Tuning a minibinder against a VRR-NUC domain-containing protein

The starting design is a helical minibinder of 63 residues that lies against its target, a VRR-NUC domain-containing protein, using its second and third helices. The structures and changes in binding described here all come from computer prediction, with nothing measured at the bench.

Target sequence: MTPLAPRCTHKKSNTAGQGSESQEQQALFAWWALAGPKLCPDRPAPVMYAIPNGGRRDAITGARLKAEGVLAGVPDIFLAVPAHGYAGLYIELKRRNGGRVSPAQKLVMQRLRSHGYACTVCHGCEAAINAIQSYLLWGEVFDGD

Starting design: SERLERLLRMVDAGNYDAAQAELIQAGDREAAAAGSREERRRIIREAPEELAELFRRYAESQQ

The predicted pose of the binder on its target:
């Protein structure tokens, strides 16, 4: 597959002006695939991955997902690269125009921070890109709220 | 800014890795020289935006 330009850098379409969370997350991971190794030259094969939190439509029971270890409020994305004294960076990705951090999300993020993880809330792919760069390069974590 | 424009020309000339390294080093120097915690945080907040712009230009050249 030929490498593709990250979608969060492509031209705006006026008629498509509402980006979904899924589109923002897809653009972020397209960016990471190309940019991540360049940001981590001394840490080969850096890992970032999505944490699915349920919501599948084909067959769902809340009890089954919970029994399988799904925890309500866990951020959408984990950057599994320790940096600057943090054990990794959790990212809650929201749409550019909306999305609130729920009480469950706040509680989980507080607990993660108490265990040495960085956590950030990002509205849109560009904010998440900036957050990942700031974390990896300088260990600075900005609360997006 | 003059710096960002120069670095974008480096990217256009095929020297993305050098442009990225220069911007990171400039951010490191400016953050280290900052006279206050707020100044350091401002510098660190702004540098990622410039890096993202460099990468955007690079990614366009890869199509």
């Amino acid at each position: 597959m030929t490498p593709l330009a990250p979608r969060c850098t492509h031209k705006k379409s006026n008629t498509a002006g509402q980006g979904s969370e899924s589109q923002e997350q897809q653009a972020l991971f397209a960016w990471w695939a190309l940019a991540g190794p360049k940001l981590c030259p001394d840490r080969p094969a850096p890992v970032m991955y999505a944490i699915p939190n349920g919501g599948r439509r084909d067959a769902i029971t809340g009890a089954r997902l919970k029994a399988e270890g799904v925890l309500a409020g866990v951020p959408d994305i984990f950057l599994a690269v320790p940096a600057h004294g943090y054990a990794g960076l959790y990212i809650e990705l929201k749409r550019r125009n909306g999305g609130r951090v729920s009480p469950a999300q706040k509680l989980v993020m507080q607990r993660l921070r108490s265990h040495g993880y960085a956590c950030t809330v990002c509205h849109g792919c560009e904010a998440a890109i900036n957050a990942i760069q700031s974390y990896l390069l300088w260990g600075e974590v900005f609360d997006g709220d | 800014s003059e710096r960002l424009e120069r670095l974008l020309r480096m990217v256009d000339a095929g020297n993305y890795d050098a442009a990225q390294a220069e911007l990171i080093q400039a951010g490191d120097r400016e953050a280290a020289a900052a006279g206050s915690r707020e100044e350091r945080r401002r510098i660190i907040r702004e540098a990622p935006e410039e890096l993202a712009e460099l990468f955007r230009r690079y990614a366009e050249s890869q199509q």

On helix 2, the binder's Tyr16 and Asp17 meet the target's Lys38, while Ile24 touches Leu137 and Asp28 hydrogen-bonds to Trp138. Helix 3 runs from the target's Glu140 and Phe142 loop, past Trp138 and Gln133, to a nonpolar patch made of Trp31, Leu34 and Ala35. Each candidate makes one substitution in the running best, initially the starting design, and is compared with it.

1. Arg56Met lowers predicted affinity. Arg56, on helix 3, only grazes the target's Thr9, and with methionine the binder has no reliable placement. So faint a contact does not explain the result, though a charged side chain may suit this position better than a greasy one.

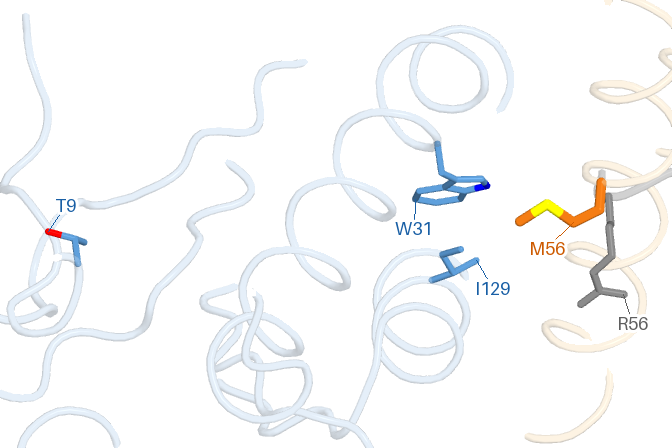
Arg56Met near the target's Thr9, Trp31 and Ile129, with the old side chain in gray, the new one in orange and target residues in blue. The close-ups each come from a single predicted structure, whose polar contacts are dashed; only those that persist from model to model count as bonds in the text.

2. With Phe55Asp, the candidate ranks worse. The phenylalanine on helix 3 rests against the target's Trp31, Leu34 and Ala35, and its replacement leaves the docking uncertain. Aspartate probably fits this patch poorly, since it covers less surface and must give up water around its charge to sit there.

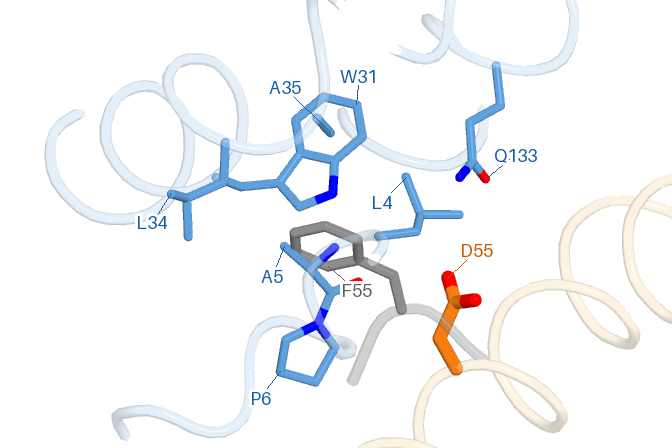
Phe55Asp with target residues including Trp31, Leu34 and Ala35.

3. Ala59Pro is predicted to bind worse. Ala59 sits late in helix 3, touching the target's Ala5, and the proline version finds no convincing position on the target. Alanine favors a helix, whereas proline lacks the backbone NH that a helix uses, so this end of the binder may lose its shape.

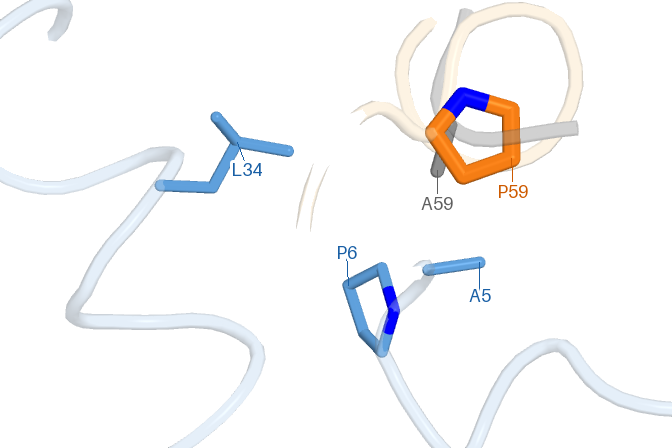
Ala59Pro laid onto the earlier design's pose, beside the target's Ala5, Pro6 and Leu34.

4. Predicted affinity falls with Asp28Tyr. The aspartate on helix 2 hydrogen-bonds to the target's Trp138, and the model cannot place the tyrosine variant with confidence. A compact carboxylate is a good acceptor for tryptophan's ring NH, a role that a long aromatic side chain is unlikely to fill from the same spot.

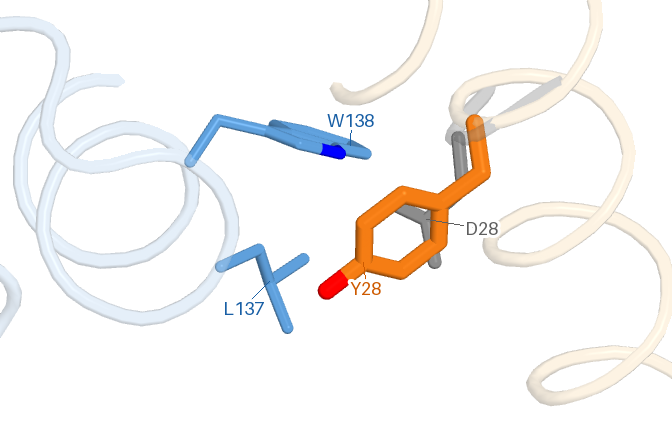
Asp28Tyr overlaid on the earlier design's pose, with the target's Leu137 and Trp138.

5. Tyr58Arg ranks below the running best. Tyr58, on helix 3, lies against the target's Lys38, but the arginine variant has no well-defined binding position. A ring can shelter lysine's hydrocarbon stem, while arginine brings a second positive charge close by, which may account for the decline.

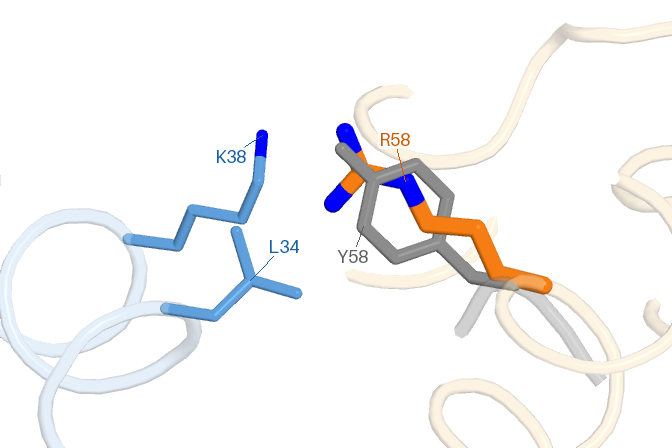
Tyr58Arg laid onto the earlier design's pose, next to the target's Leu34 and Lys38.

6. Ala59Ser is also predicted to bind worse. The binder's alanine offers a methyl group to the target's Ala5, and adding a hydroxyl leaves the complex uncertain. Serine and proline are both poorer helix formers than alanine, which could explain both results at this position. The starting design remains the running best.

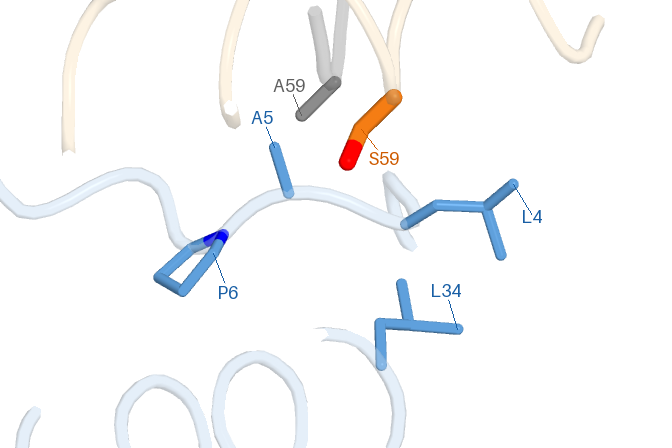
Ala59Ser beside the target's Leu4, Ala5, Pro6 and Leu34.

7. Predicted affinity rises with Ala31Ile. The alanine on helix 2 has no steady contact with the target, whereas isoleucine reaches Trp138, plausibly burying more of that broad ring. Elsewhere, the binder's Ile44 gains a backbone hydrogen bond with Ser134, Pro48 settles against Gln133 and Arg56 meets Arg7, while Leu51 loses touch with Gln133. This candidate becomes the running best.

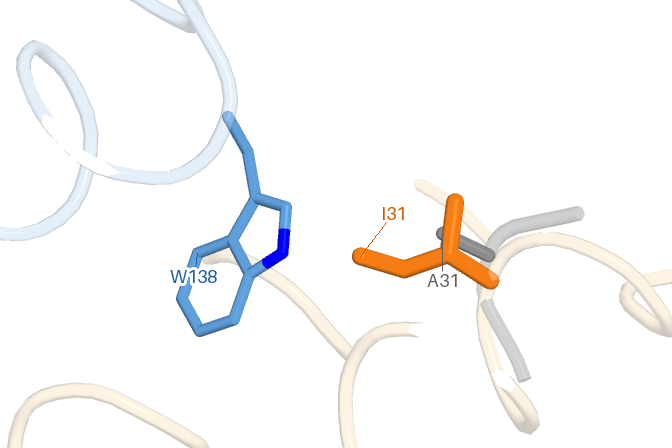
Ala31Ile and the target's Trp138.

8. Arg41Phe ranks far worse. Arg41, on helix 3, forms a salt bridge with the target's Glu140 and leans on Phe142. With phenylalanine, no dependable arrangement emerges. A ring might keep Phe142 company, but it cannot balance the glutamate, suggesting that the charge matters here.

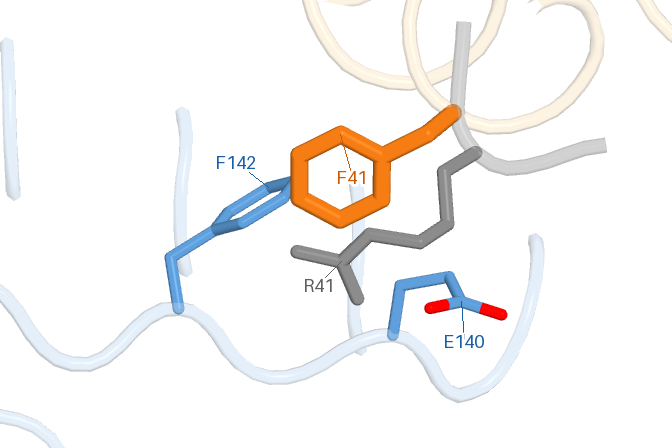
Arg41Phe with the target's Glu140 and Phe142.

9. Asp28Val brings a large fall in predicted affinity. Valine cannot accept the hydrogen bond that the binder's aspartate takes from the target's Trp138, and the variant's placement is unresolved. Since a large ring and a small branched side chain both do worse, the carboxylate itself appears to be what counts.

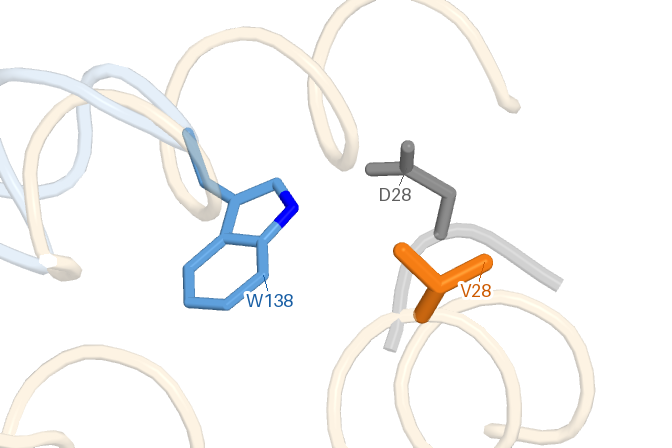
Asp28Val overlaid on the earlier design's pose, beside the target's Trp138.

10. The candidate carrying Arg40Tyr is predicted to bind much worse. Arg40 on helix 3 also makes a salt bridge to the target's Glu140, and tyrosine leaves the docking in doubt. Its neutral hydroxyl is probably a poor stand-in for a positive charge, even with the binder's Arg41 still next door.

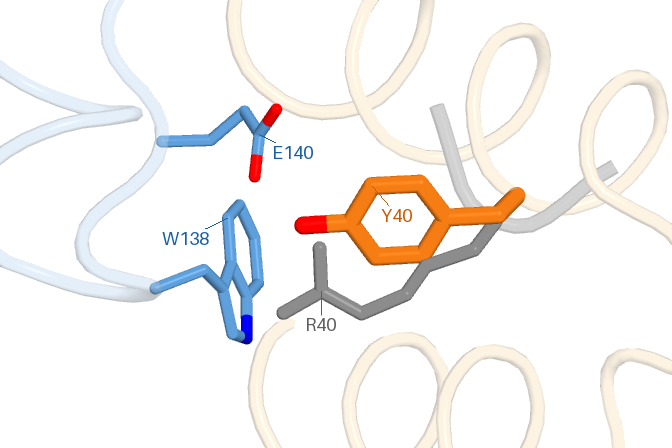
Arg40Tyr laid onto the earlier design's pose, with the target's Trp138 and Glu140.

11. Predicted affinity drops sharply with Ala47Glu. Ala47, in the middle of helix 3, sits against the target's Trp138, and the glutamate version cannot be positioned reliably. Where a methyl group is enough to reach the ring, a longer, charged side chain is likely to be crowded and cut off from water.

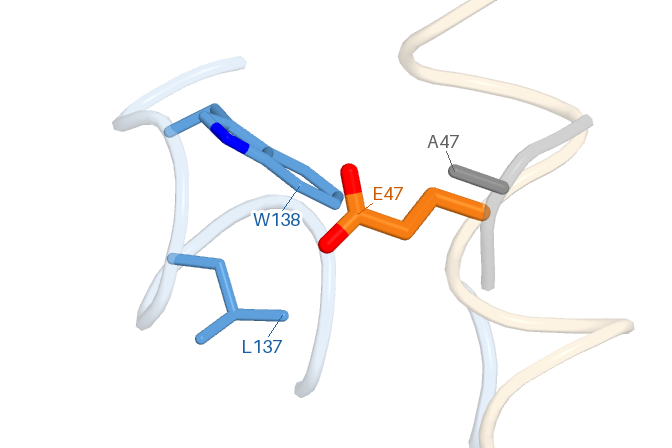
Ala47Glu overlaid on the earlier design's pose, near the target's Leu137 and Trp138.

12. Arg45Tyr ranks far below the running best. Arg45 on helix 3 lies along the target's Phe142, while the tyrosine variant yields no trustworthy complex. Arginine's flexible stem and flat, charged tip can both suit an aromatic ring. Its charge may also favor the target's acidic tail, although no salt bridge is seen.

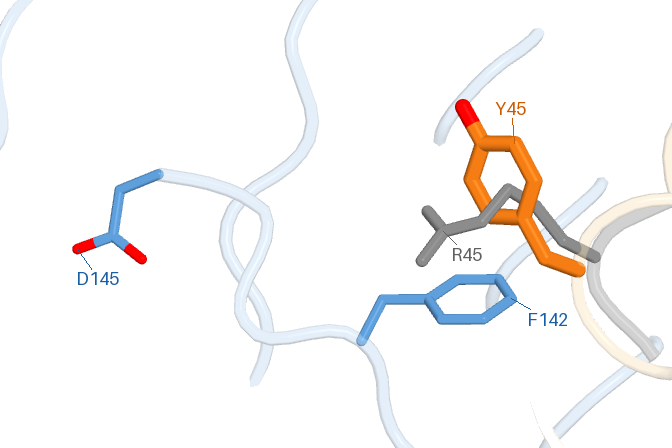
Arg45Tyr with the target's Phe142 and Asp145.

13. With Asp17Tyr, predicted affinity falls steeply. Asp17 on helix 2 pairs with the target's Lys38 in a salt bridge, and with tyrosine the model is unsure where the binder belongs. The likely cost is that the lysine loses its negative partner and gets only added bulk in return.

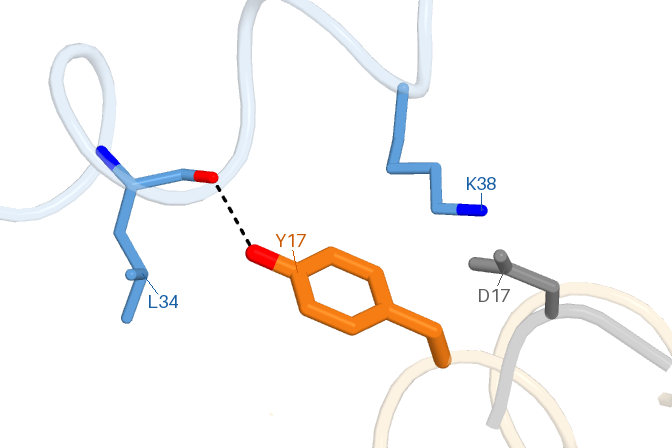
Asp17Tyr beside the target's Leu34 and Lys38.

14. Gln20Asn ranks worse. The glutamine on helix 2 brushes the target's Lys38 and Leu39, while the shorter asparagine brushes only Lys38. Farther away, the backbone hydrogen bond between the binder's Pro48 and the target's Gln133 disappears. Asparagine's shorter reach or weaker preference for helices may shift the fit, but these light contacts do not settle the cause.

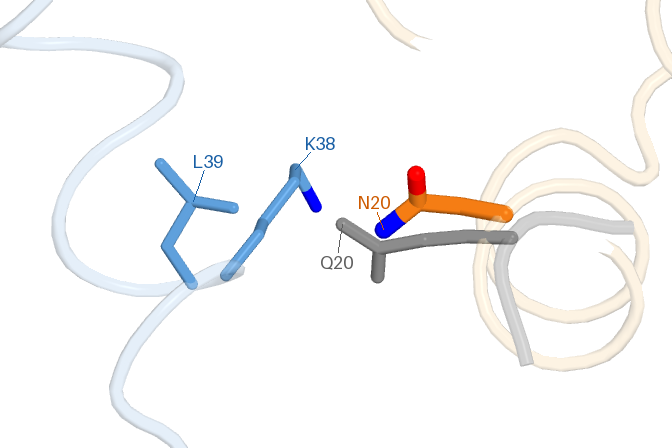
Gln20Asn with the target's Lys38 and Leu39.

15. Tyr16Asp is predicted to bind far worse. Tyr16 on helix 2 rests its ring against the target's Lys38, and the aspartate variant has no clear docking position. An acid might seem a natural partner for lysine, but the binder's Asp17 already supplies one. The ring's cover for the lysine stem seems more valuable than another charge.

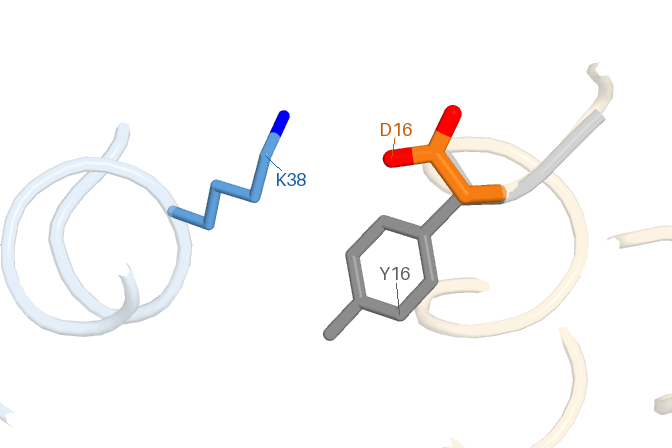
Tyr16Asp laid onto the earlier design's pose, next to the target's Lys38.

16. Phe55Trp lowers predicted affinity. Tryptophan touches the same target residues as phenylalanine, namely Trp31, Leu34 and Ala35, and the binder's Leu51 even regains its contact with Gln133. The contacts therefore do not explain the fall. Taken with the aspartate result, it suggests a patch suited to phenylalanine's size and wholly nonpolar ring.

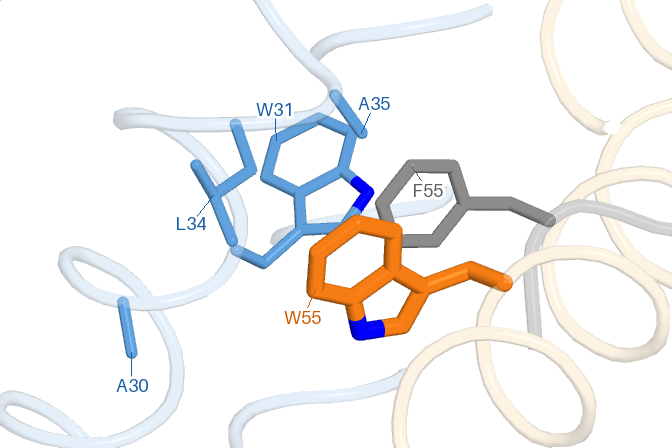
Phe55Trp with the target's Ala30, Trp31, Leu34 and Ala35.

17. The candidate with Ala52Thr ranks better. Ala52 on helix 3 only skims the target's Ile129, Asn130 and Gln133, whereas threonine makes a hydrogen bond to Gln133. A short side chain with a hydroxyl seems well matched to this partly polar stretch of target helix. Ala52Thr joins Ala31Ile in the running best.

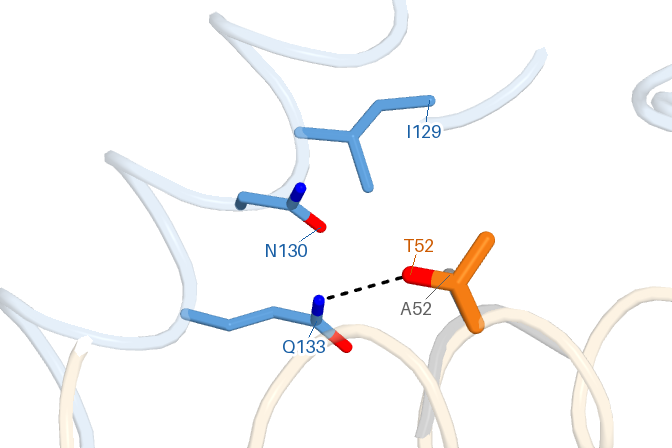
Ala52Thr beside the target's Ile129, Asn130 and Gln133.

18. Predicted affinity falls with Pro48His. The proline in helix 3 contacts the target's Asn130 and Gln133, with a backbone hydrogen bond to the latter. Histidine touches Ile129 and Asn130 and also hydrogen-bonds to Gln133, and the binder's Gln20 closes on Lys38. However, Ile44 loses both its packing and its backbone hydrogen bond with the target's Ser134, and Arg45 leaves Phe142. The larger ring may push this part of helix 3 away.

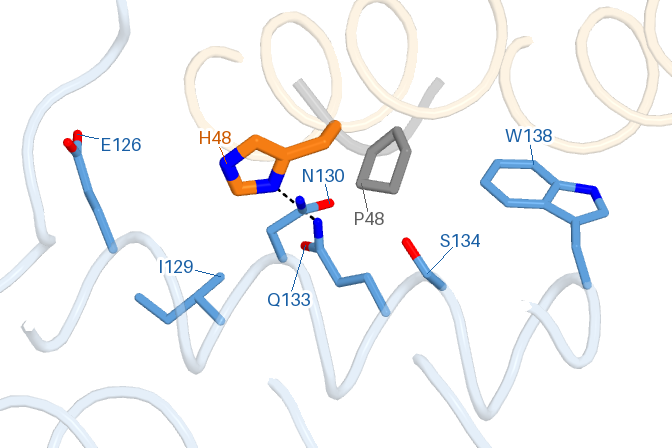
Pro48His with target residues including Ile129, Asn130, Gln133 and Ser134.

19. Pro48Ala is predicted to bind better. Alanine keeps the contact with the target's Asn130 and the backbone hydrogen bond to Gln133, though it gives up proline's packing against Gln133. The binder also loses the backbone hydrogen bond from Ile44 to Ser134 and the contact of Tyr58 with Lys38, so added contacts cannot explain the gain. Alanine may make a more regular helix while staying small enough for a spot that histidine seems to crowd. The substitution is kept.

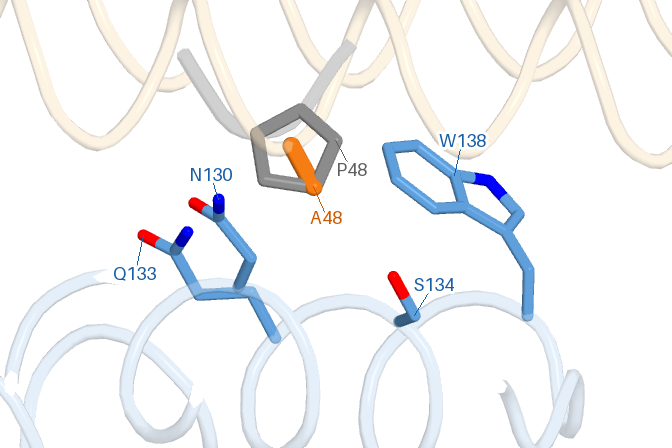
Pro48Ala with the target's Asn130, Gln133, Ser134 and Trp138.

The best design overall combines Ala31Ile, Ala52Thr and Pro48Ala. It ranks far better than the starting design, and its interface is predicted with confidence.

Final design: SERLERLLRMVDAGNYDAAQAELIQAGDREIAAAGSREERRRIIREAAEELTELFRRYAESQQ

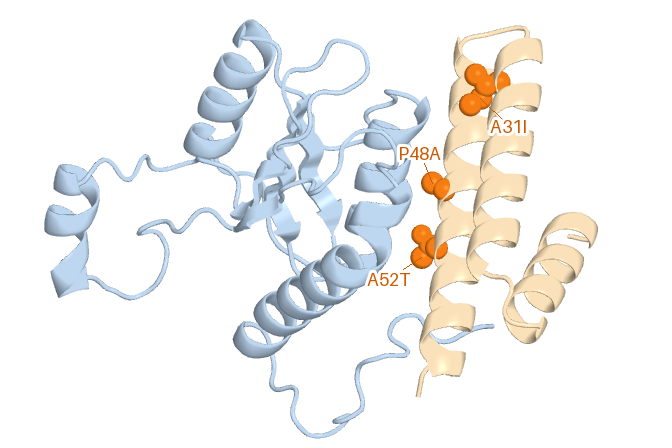
The whole final complex, with the target in pale blue, the binder in pale orange and the side chains that differ from the start as orange spheres.

The predictions favor a binder that closely surrounds the target's Trp138. That means nonpolar cover from Ile31, Ile44, a small Ala47 and Leu51, plus a hydrogen bond from Asp28. Along the neighboring Ile129, Asn130 and Gln133, they favor compact side chains, with alanine at binder position 48 and threonine at 52, which hydrogen-bonds to both Asn130 and Gln133 in the final model. The target's Trp31, Leu34 and Ala35 patch is best served by Phe55 among the residues tried.

Around that center, the predictions favor complementary charges. The binder's Arg40 and Arg41 pair with the target's Glu140, joined in the final model by the untested Arg37, while Arg45 lies against Phe142 and Arg56 pairs with Glu126. The target's Lys38 prefers both an acid, Asp17, and an aromatic neighbor, Tyr16. The binder's Gln20, Tyr58 and Ala59 also outrank their tested replacements.

The changes to avoid, by these predictions, are trading salt bridges or the Asp28 hydrogen bond for neutral bulk, putting charges in place of nonpolar contacts, enlarging positions 47, 48 or 55, and placing poor helix formers at position 59.